User: What is the target?

Model: It is TsaE from Aminomonas paucivorans, a protein involved in making the tRNA modification threonylcarbamoyladenosine.

User: Here are the starting sequences.

Target: MIPHPTCLSLDSAEETTRLGEALAAALFPGLLVCLRGNLGAGKSTLAQGIGRGLGLRRMASPSFVLLREYPTSPPLVHGDLYRLQEEEIPSLHLDEYLSQGYVVLLEWAERFQATVFPDRWDLCLETPFLDDPDQPFDRRILRAWGHSAASLSSLERGIHRFTSQEQERKGQR

Nanobody binder: QVQLVESGGGLVQVGGSLRLSCVVSGSIDPYYLIGWYRQAPGKRREMVADIKYSGSTHYAGSVKGRFTISRDNAKKTSYLQMNNVKPEDTGVYYCRLESSGSYWGQGTQVTVSS

The predicted pose of the binder on its target:
Amino acid sequence: MIPHPTCLSLDSAEETTRLGEALAAALFPGLLVCLRGNLGAGKSTLAQGIGRGLGLRRMASPSFVLLREYPTSPPLVHGDLYRLQEEEIPSLHLDEYLSQGYVVLLEWAERFQATVFPDRWDLCLETPFLDDPDQPFDRRILRAWGHSAASLSSLERGIHRFTSQEQERKGQR
Amino acid sequence: QVQLVESGGGLVQVGGSLRLSCVVSGSIDPYYLIGWYRQAPGKRREMVADIKYSGSTHYAGSVKGRFTISRDNAKKTSYLQMNNVKPEDTGVYYCRLESSGSYWGQGTQVTVSS
């Protein structure tokens, strides 16, 4: 049975970046982070926010199938599966990265059979209200799942860090 | 089962005030977005206002400065304070909630008369 996701409205790329920064504090070795959503939904923005929260100035865009490793704590590998067929993904050896204590951060993770990895976040960005011109242009809905006790607990901590920071920002103004 | 129940609609004179309420029942994630839409006869349903868990608000240009949205998280209730109403504000007002799903109330009629 899949638990109900945590859901948040994100009103700008800047807010999405701040979510990523807050989530970075909750990462742990061996966590798989799956970013899902259509083209332009904000996956790369969220990935950049996570990298920034780990102390990276920026992460290079993986416009090809290549993985990029970063010497963060925990160590990070970032991949984009957009151009891969499902049968090509095992050659990336993502399970070996996870067993070595890397956080594996995947864009376009719909192509990956991630269900075998219970220490996992699924982070889905959706553009709600496509037929509603009155909505903010950049508004997205995040739906977030943690699939093990450890990953759910860490996800809840990261989200709570973010929501507390956003409430403080509103109250400071 | 999540349900949204609007109340407070009715007849109001031009320039008057009216307060709408939307009560959320059922189990729901506390970070929900809640807001109000309206539909006049022959027109599309349009957004009026919404408010995030953080207190951040968004308003349609046609109601900015006249309407105020608020929420009471403990009561799981959203309020729409409508001041200085105009004939153009006539319509059915719907509460909408976005969370694990997208939910609508059944609507409450607001009629502005001279």

Where is the site?

Model: It spans the target's strand from Thr6 to Leu10, nearby Glu15, the helix from Ile159 to Lys170, and the stretch from Phe129 to Arg143. Numbering is sequential along each chain, including the nanobody. Every structure and outcome here is computed, with no laboratory measurement. Each mutant is compared with the parent, the best binder so far.

User: Is the Arg96 to Leu mutant predicted to bind more strongly?

Model: No, it appears to bind far more weakly. Arg96, in CDR3, rests against the target's Phe129, and with Leu no reliable complex emerges. Arginine's reach or charge may matter here.

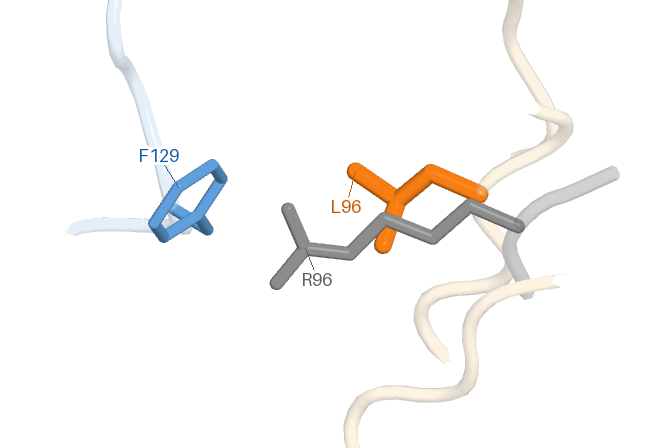
Arg96 to Leu beside the target's Phe129, with the old side chain gray, the new one orange and target residues blue. The close-ups each come from a single predicted structure, whose polar contacts are dashed; the text counts only contacts that most of the models share.

User: Does Ser56 to Asn with Ser99 to Lys outperform the parent?

Model: No, it is predicted to fall far short. Ser56 in CDR2 only grazes the target's Lys170, while the backbone of Ser99 in CDR3 hydrogen-bonds to the target's Arg143. The mutant has no dependable placement, and neither mutation can be blamed alone.

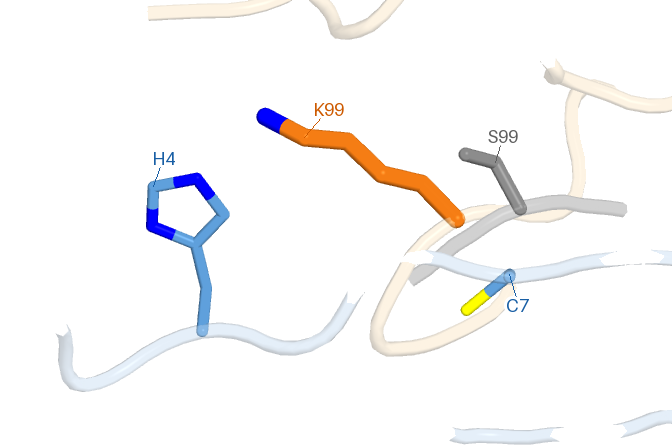
Ser99 to Lys, with the target's His4 and Cys7.

User: With Asp29 to Thr and Glu98 to Arg, would the complex be more or less stable?

Model: Less stable, as modelled. Position 29 in CDR1 loses its hold on the target's Thr6. Glu98 in CDR3 packs against the target's Phe129 and forms a salt bridge with its Arg143, whereas Arg98 hydrogen-bonds to its Gln135. Reversing the charge may hurt, but the two mutations are not separated.

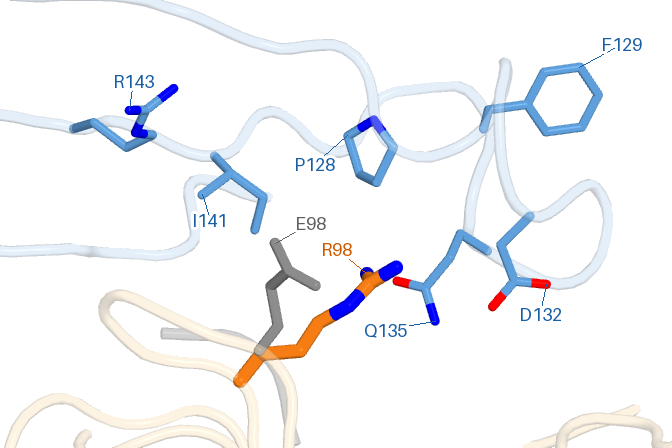
Glu98 to Arg among the target's Phe129, Gln135 and Arg143.

User: If the parent acquires Ser99 to Tyr, which way does binding move?

Model: Downward, most likely. Tyr lies against the target's Thr6 and Cys7 and hydrogen-bonds to its Pro5 backbone, but the backbone bond to its Arg143 disappears. The new contacts apparently do not make up for it.

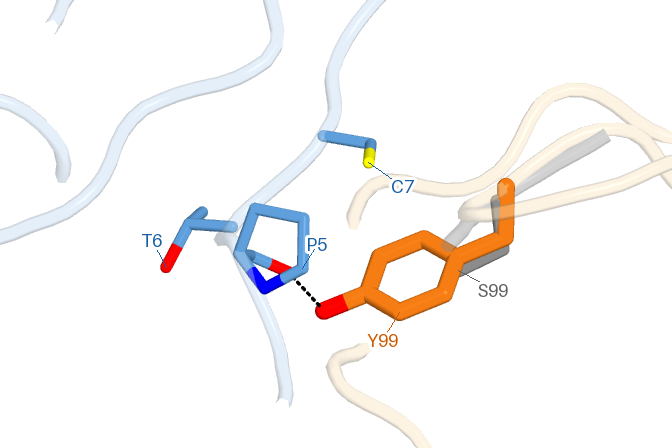
Ser99 to Tyr beside the target's Pro5, Thr6 and Cys7.

User: Is Tyr31 to Asp predicted to strengthen binding?

Model: No, it appears much weaker, with no credible docked arrangement. Tyr31 in CDR1 bridges the target's strand and helix, touching Thr6, Leu8, Ile159 and Thr163. A short, charged side chain probably cannot cover that largely nonpolar patch.

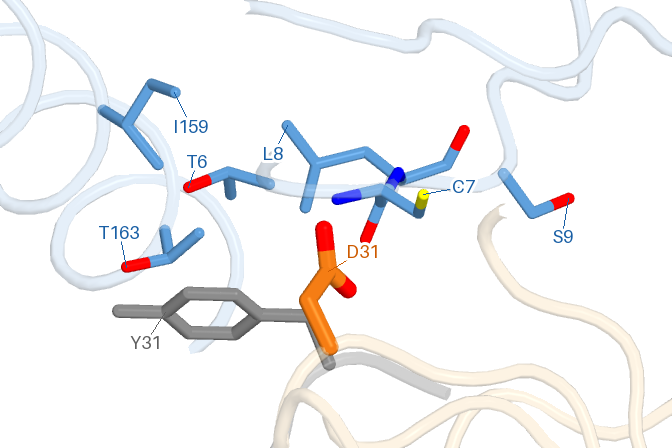
Tyr31 to Asp, laid onto the parent's pose, near the target's Thr6, Leu8, Ile159 and Thr163.

User: Does Ser99 to Asp outperform the parent?

Model: No, it is expected to underperform. Asp only brushes the target's Cys7 and Arg143, forming no salt bridge and losing the backbone bond. Together with the Tyr result, this suggests that small, neutral Ser best preserves that bond.

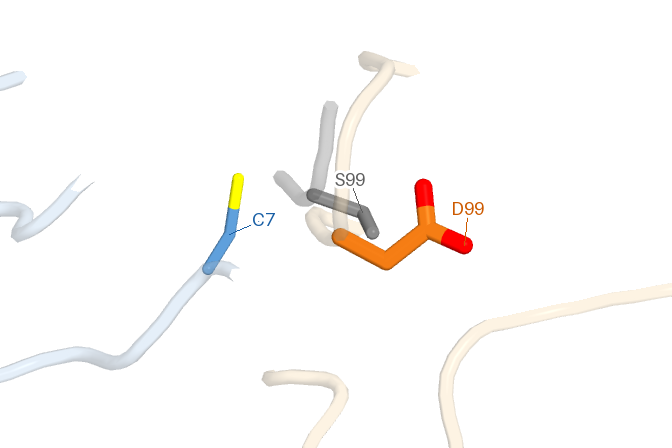
Ser99 to Asp beside the target's Cys7.

User: Would Lys52 to Arg make the complex more or less stable?

Model: Far less stable, by prediction. Lys52 in CDR2 forms salt bridges with the target's Asp11 and Glu15 and hydrogen-bonds to its Ser9 backbone. Arg keeps the charge yet yields no trustworthy pose, so the size and shape of lysine's tip probably matter too.

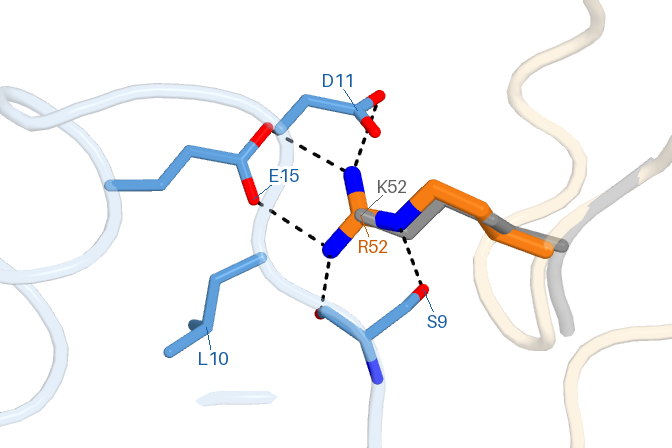
Lys52 to Arg near the target's Ser9, Asp11 and Glu15.

User: With Ser54 to Asp and Ser56 to Met, which way does binding move?

Model: Most likely down. Both CDR2 serines hardly reach the target's helix, whereas Asp54 forms a salt bridge with its Lys170 and Met56 packs against that residue. However, the binder's Leu33 loses the target's Arg139, and its Arg44 and Met47 lose their bonds to the target's Asp134. Those losses may outweigh the gains.

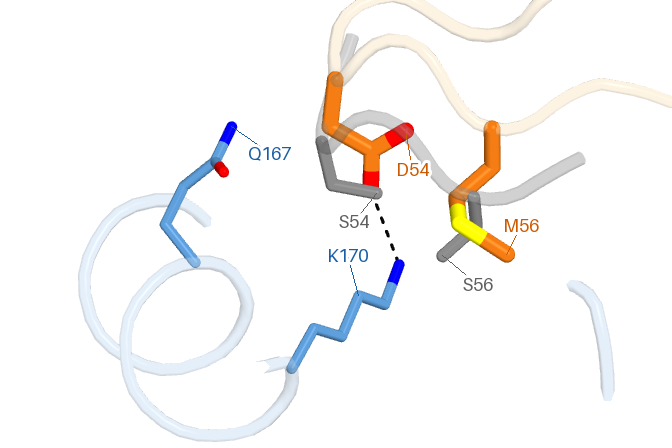
Ser54 to Asp and Ser56 to Met beside the target's Gln167 and Lys170.

User: Is Glu98 to Val with Ser100 to Gln predicted to bind more strongly?

Model: Yes, it appears stronger, and it becomes the parent. Val98 gives up the salt bridge to the target's Arg143 but packs against its nonpolar Phe129 and Ile141. Gln100, also in CDR3, keeps serine's backbone bond to the target's Arg143, adds hydrogen bonds to its His4 and Pro5 backbone, and touches its Cys7. Either mutation, or both, could supply the gain.

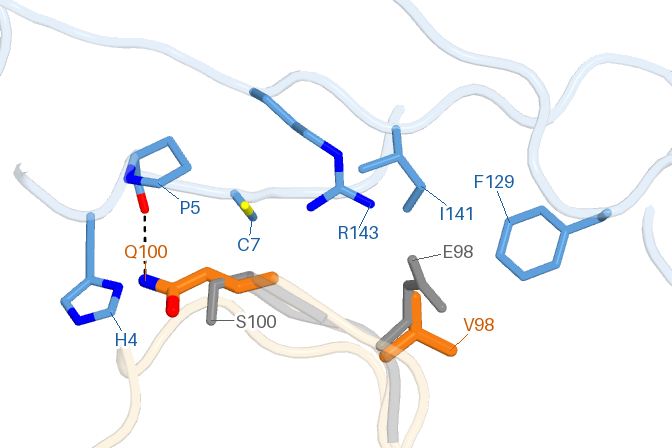
Glu98 to Val and Ser100 to Gln, with the target's His4, Pro5, Phe129, Ile141 and Arg143.

User: Does Asp29 to Gly with Lys52 to Phe outperform this parent?

Model: No, it is predicted to do far worse, and it docks differently. Asp29's hydrogen bond to the target's Cys7 backbone gives way to one from Gly29's backbone to the target's His4. Phe52 lies along the target's Cys7 to Ser9, without lysine's salt bridges. Losing those is a plausible cause, though Gly29 may contribute.

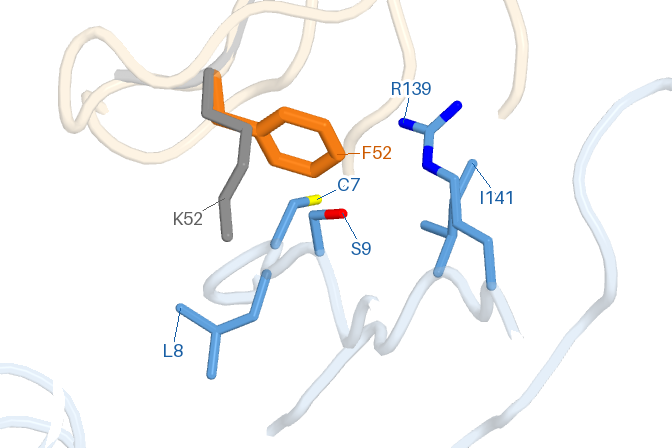
Lys52 to Phe, with the parent laid onto the mutant's pose, near the target's Cys7, Leu8 and Ser9.

User: Would Gln100 to Asp make the complex more or less stable?

Model: About equally stable, as computed, so Gln stays. Asp loses the hydrogen bonds to the target's His4 and Pro5 but still touches Pro5 and keeps the backbone bond to the target's Arg143. Glutamine's extra bonds seem dispensable in this parent.

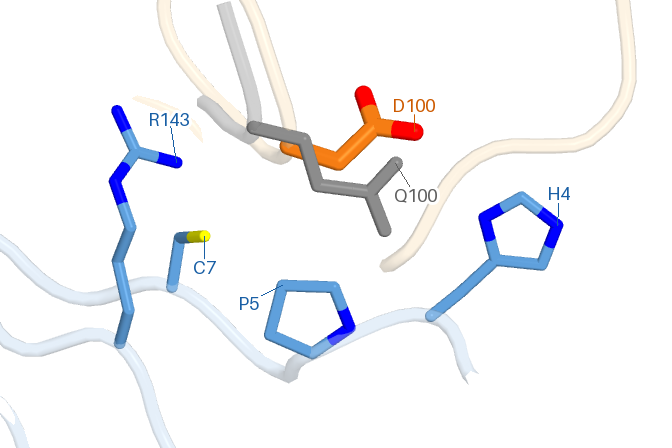
Gln100 to Asp, with the target's His4, Pro5, Cys7 and Arg143.

User: If the parent acquires Leu33 to Glu, where does binding go?

Model: Sharply downward, most likely. Leu33 in CDR1 packs against the target's Arg139. Glu does not pair with that arginine, instead touching the target's Leu8 and hydrogen-bonding to its Ser9, while the binder's Val98 loses the target's Phe129. Nonpolar packing seems to suit this spot better than a charge.

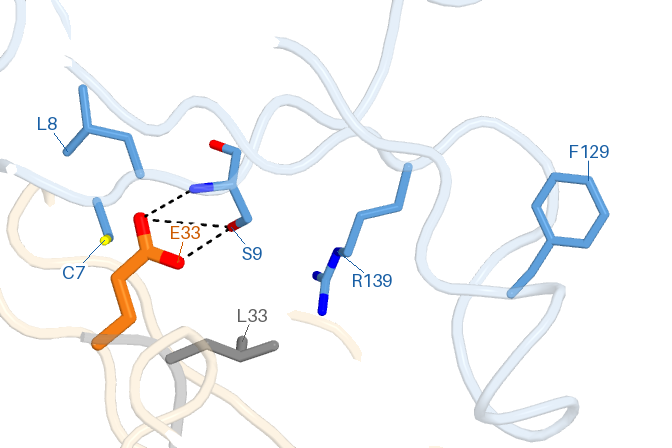
Leu33 to Glu among the target's Leu8, Ser9, Phe129 and Arg139.

User: Is Ser54 to Thr predicted to bind more strongly?

Model: Yes, it appears stronger, and this mutant becomes the parent. Ser54 now rests on the target's Glu166 and Gln167, and Thr reaches its Lys170 as well. The added methyl group may fit the helix more snugly, although a few contacts elsewhere lapse, including a salt bridge from the binder's Arg96 to the target's Asp132.

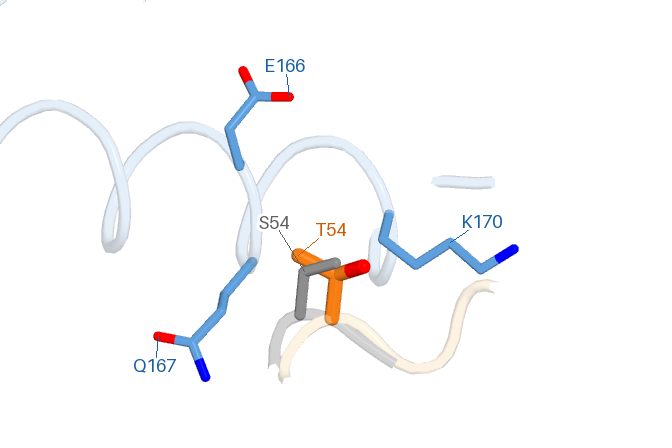
Ser54 to Thr beside the target's Glu166, Gln167 and Lys170.

User: Does Asp50 to Glu with Tyr53 to Lys outperform that parent?

Model: No, it is expected to trail badly, with no convincing complex. In CDR2, Asp50 forms a salt bridge with the target's Arg139, and Tyr53 lies against the target's Leu8, Thr163 and Gln167. Lengthening the acid or removing the ring could each be responsible.

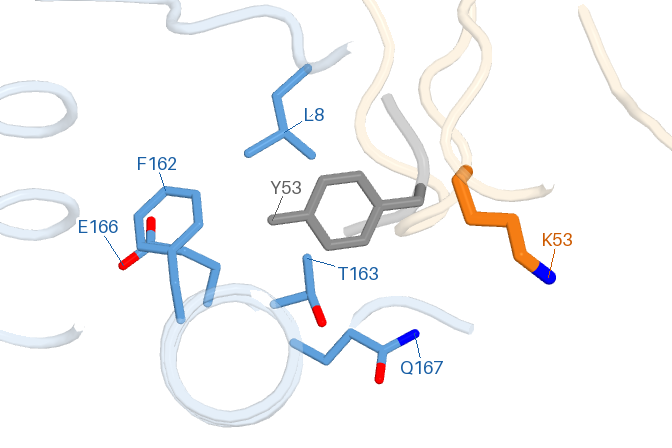
Tyr53 to Lys near the target's Leu8, Thr163 and Gln167.

User: Would His58 to Asn leave the complex more or less stable?

Model: Much less stable, in the prediction. His58 in CDR2 packs against the target's Pro136, but so does Asn, and a few contacts even appear elsewhere. The contacts do not explain this drop.

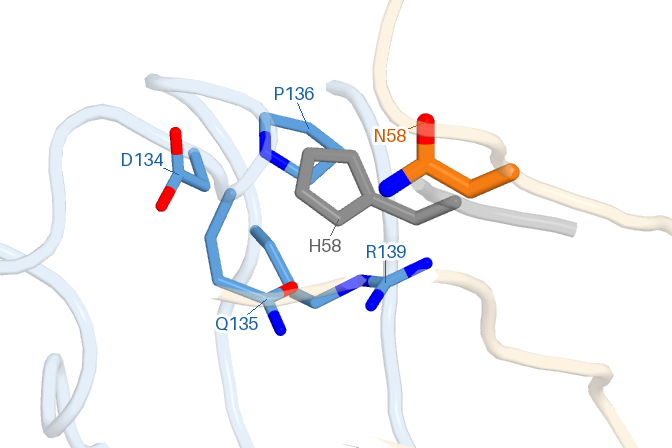
His58 to Asn beside the target's Pro136 and neighboring loop residues.

User: If the parent carrying Thr54 acquires Gln100 to Asp, which way does binding move?

Model: Downward, most likely, so Gln stays. Asp keeps the backbone bond to the target's Arg143 but loses glutamine's packing against its His4. The same mutation is neutral with Ser54, and the contacts do not clearly explain the difference. A tolerated mutation may not stay tolerated in another parent.

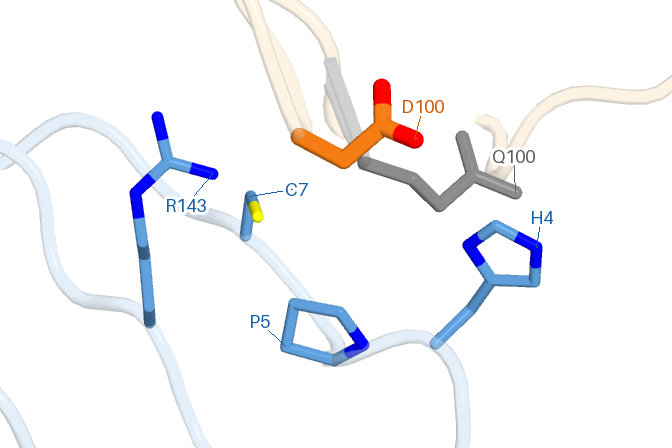
Gln100 to Asp near the target's His4, Pro5, Cys7 and Arg143.

User: Which design is best overall?

Model: The one combining Ser54 to Thr, Glu98 to Val and Ser100 to Gln. It is predicted to bind far better than the starting nanobody, with a confidently modelled interface.

Its sequence is: QVQLVESGGGLVQVGGSLRLSCVVSGSIDPYYLIGWYRQAPGKRREMVADIKYTGSTHYAGSVKGRFTISRDNAKKTSYLQMNNVKPEDTGVYYCRLVSQGSYWGQGTQVTVSS

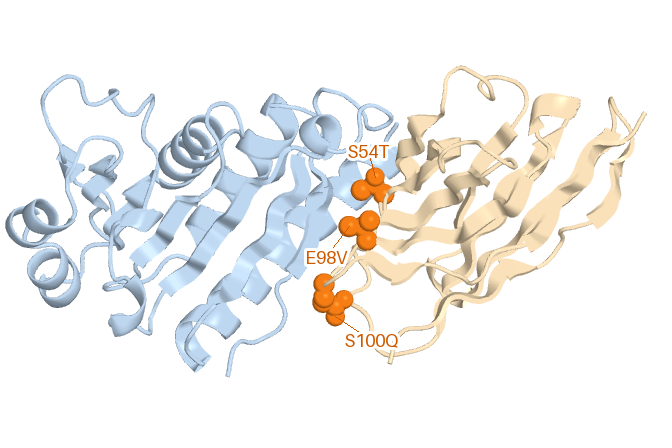
The final complex, with the target pale blue, the binder pale orange and side chains that differ from the start as orange spheres.

User: What does this target want from a binder?

Model: The predictions favor aromatic rings at binder positions 31 and 53, across the target's Leu8 and adjoining helix, and Lys52 against its Asp11 and Glu15. They favor Leu33 and Asp50 at the target's Arg139, and His58 at its Pro136. The binder's framework residues Tyr37, Arg44 and Met47 hold the target's Asp132 to Gln135 loop, though none is mutated here.

Small, neutral Thr54 suits the target's helix. In CDR3, the predictions favor keeping Arg96 and pairing Val98 with Gln100, although neither Arg96 nor Val98 shows a steady contact in the final model. The backbones of Ser99 and Gln100 bond to the target's Arg143.

They argue against acids at binder positions 31, 33, 99 and, with Thr54 present, 100, and against a bulky ring at 99. Even Lys52 to Arg is predicted to be costly, and extra contacts appear to be a poor trade when established ones are lost.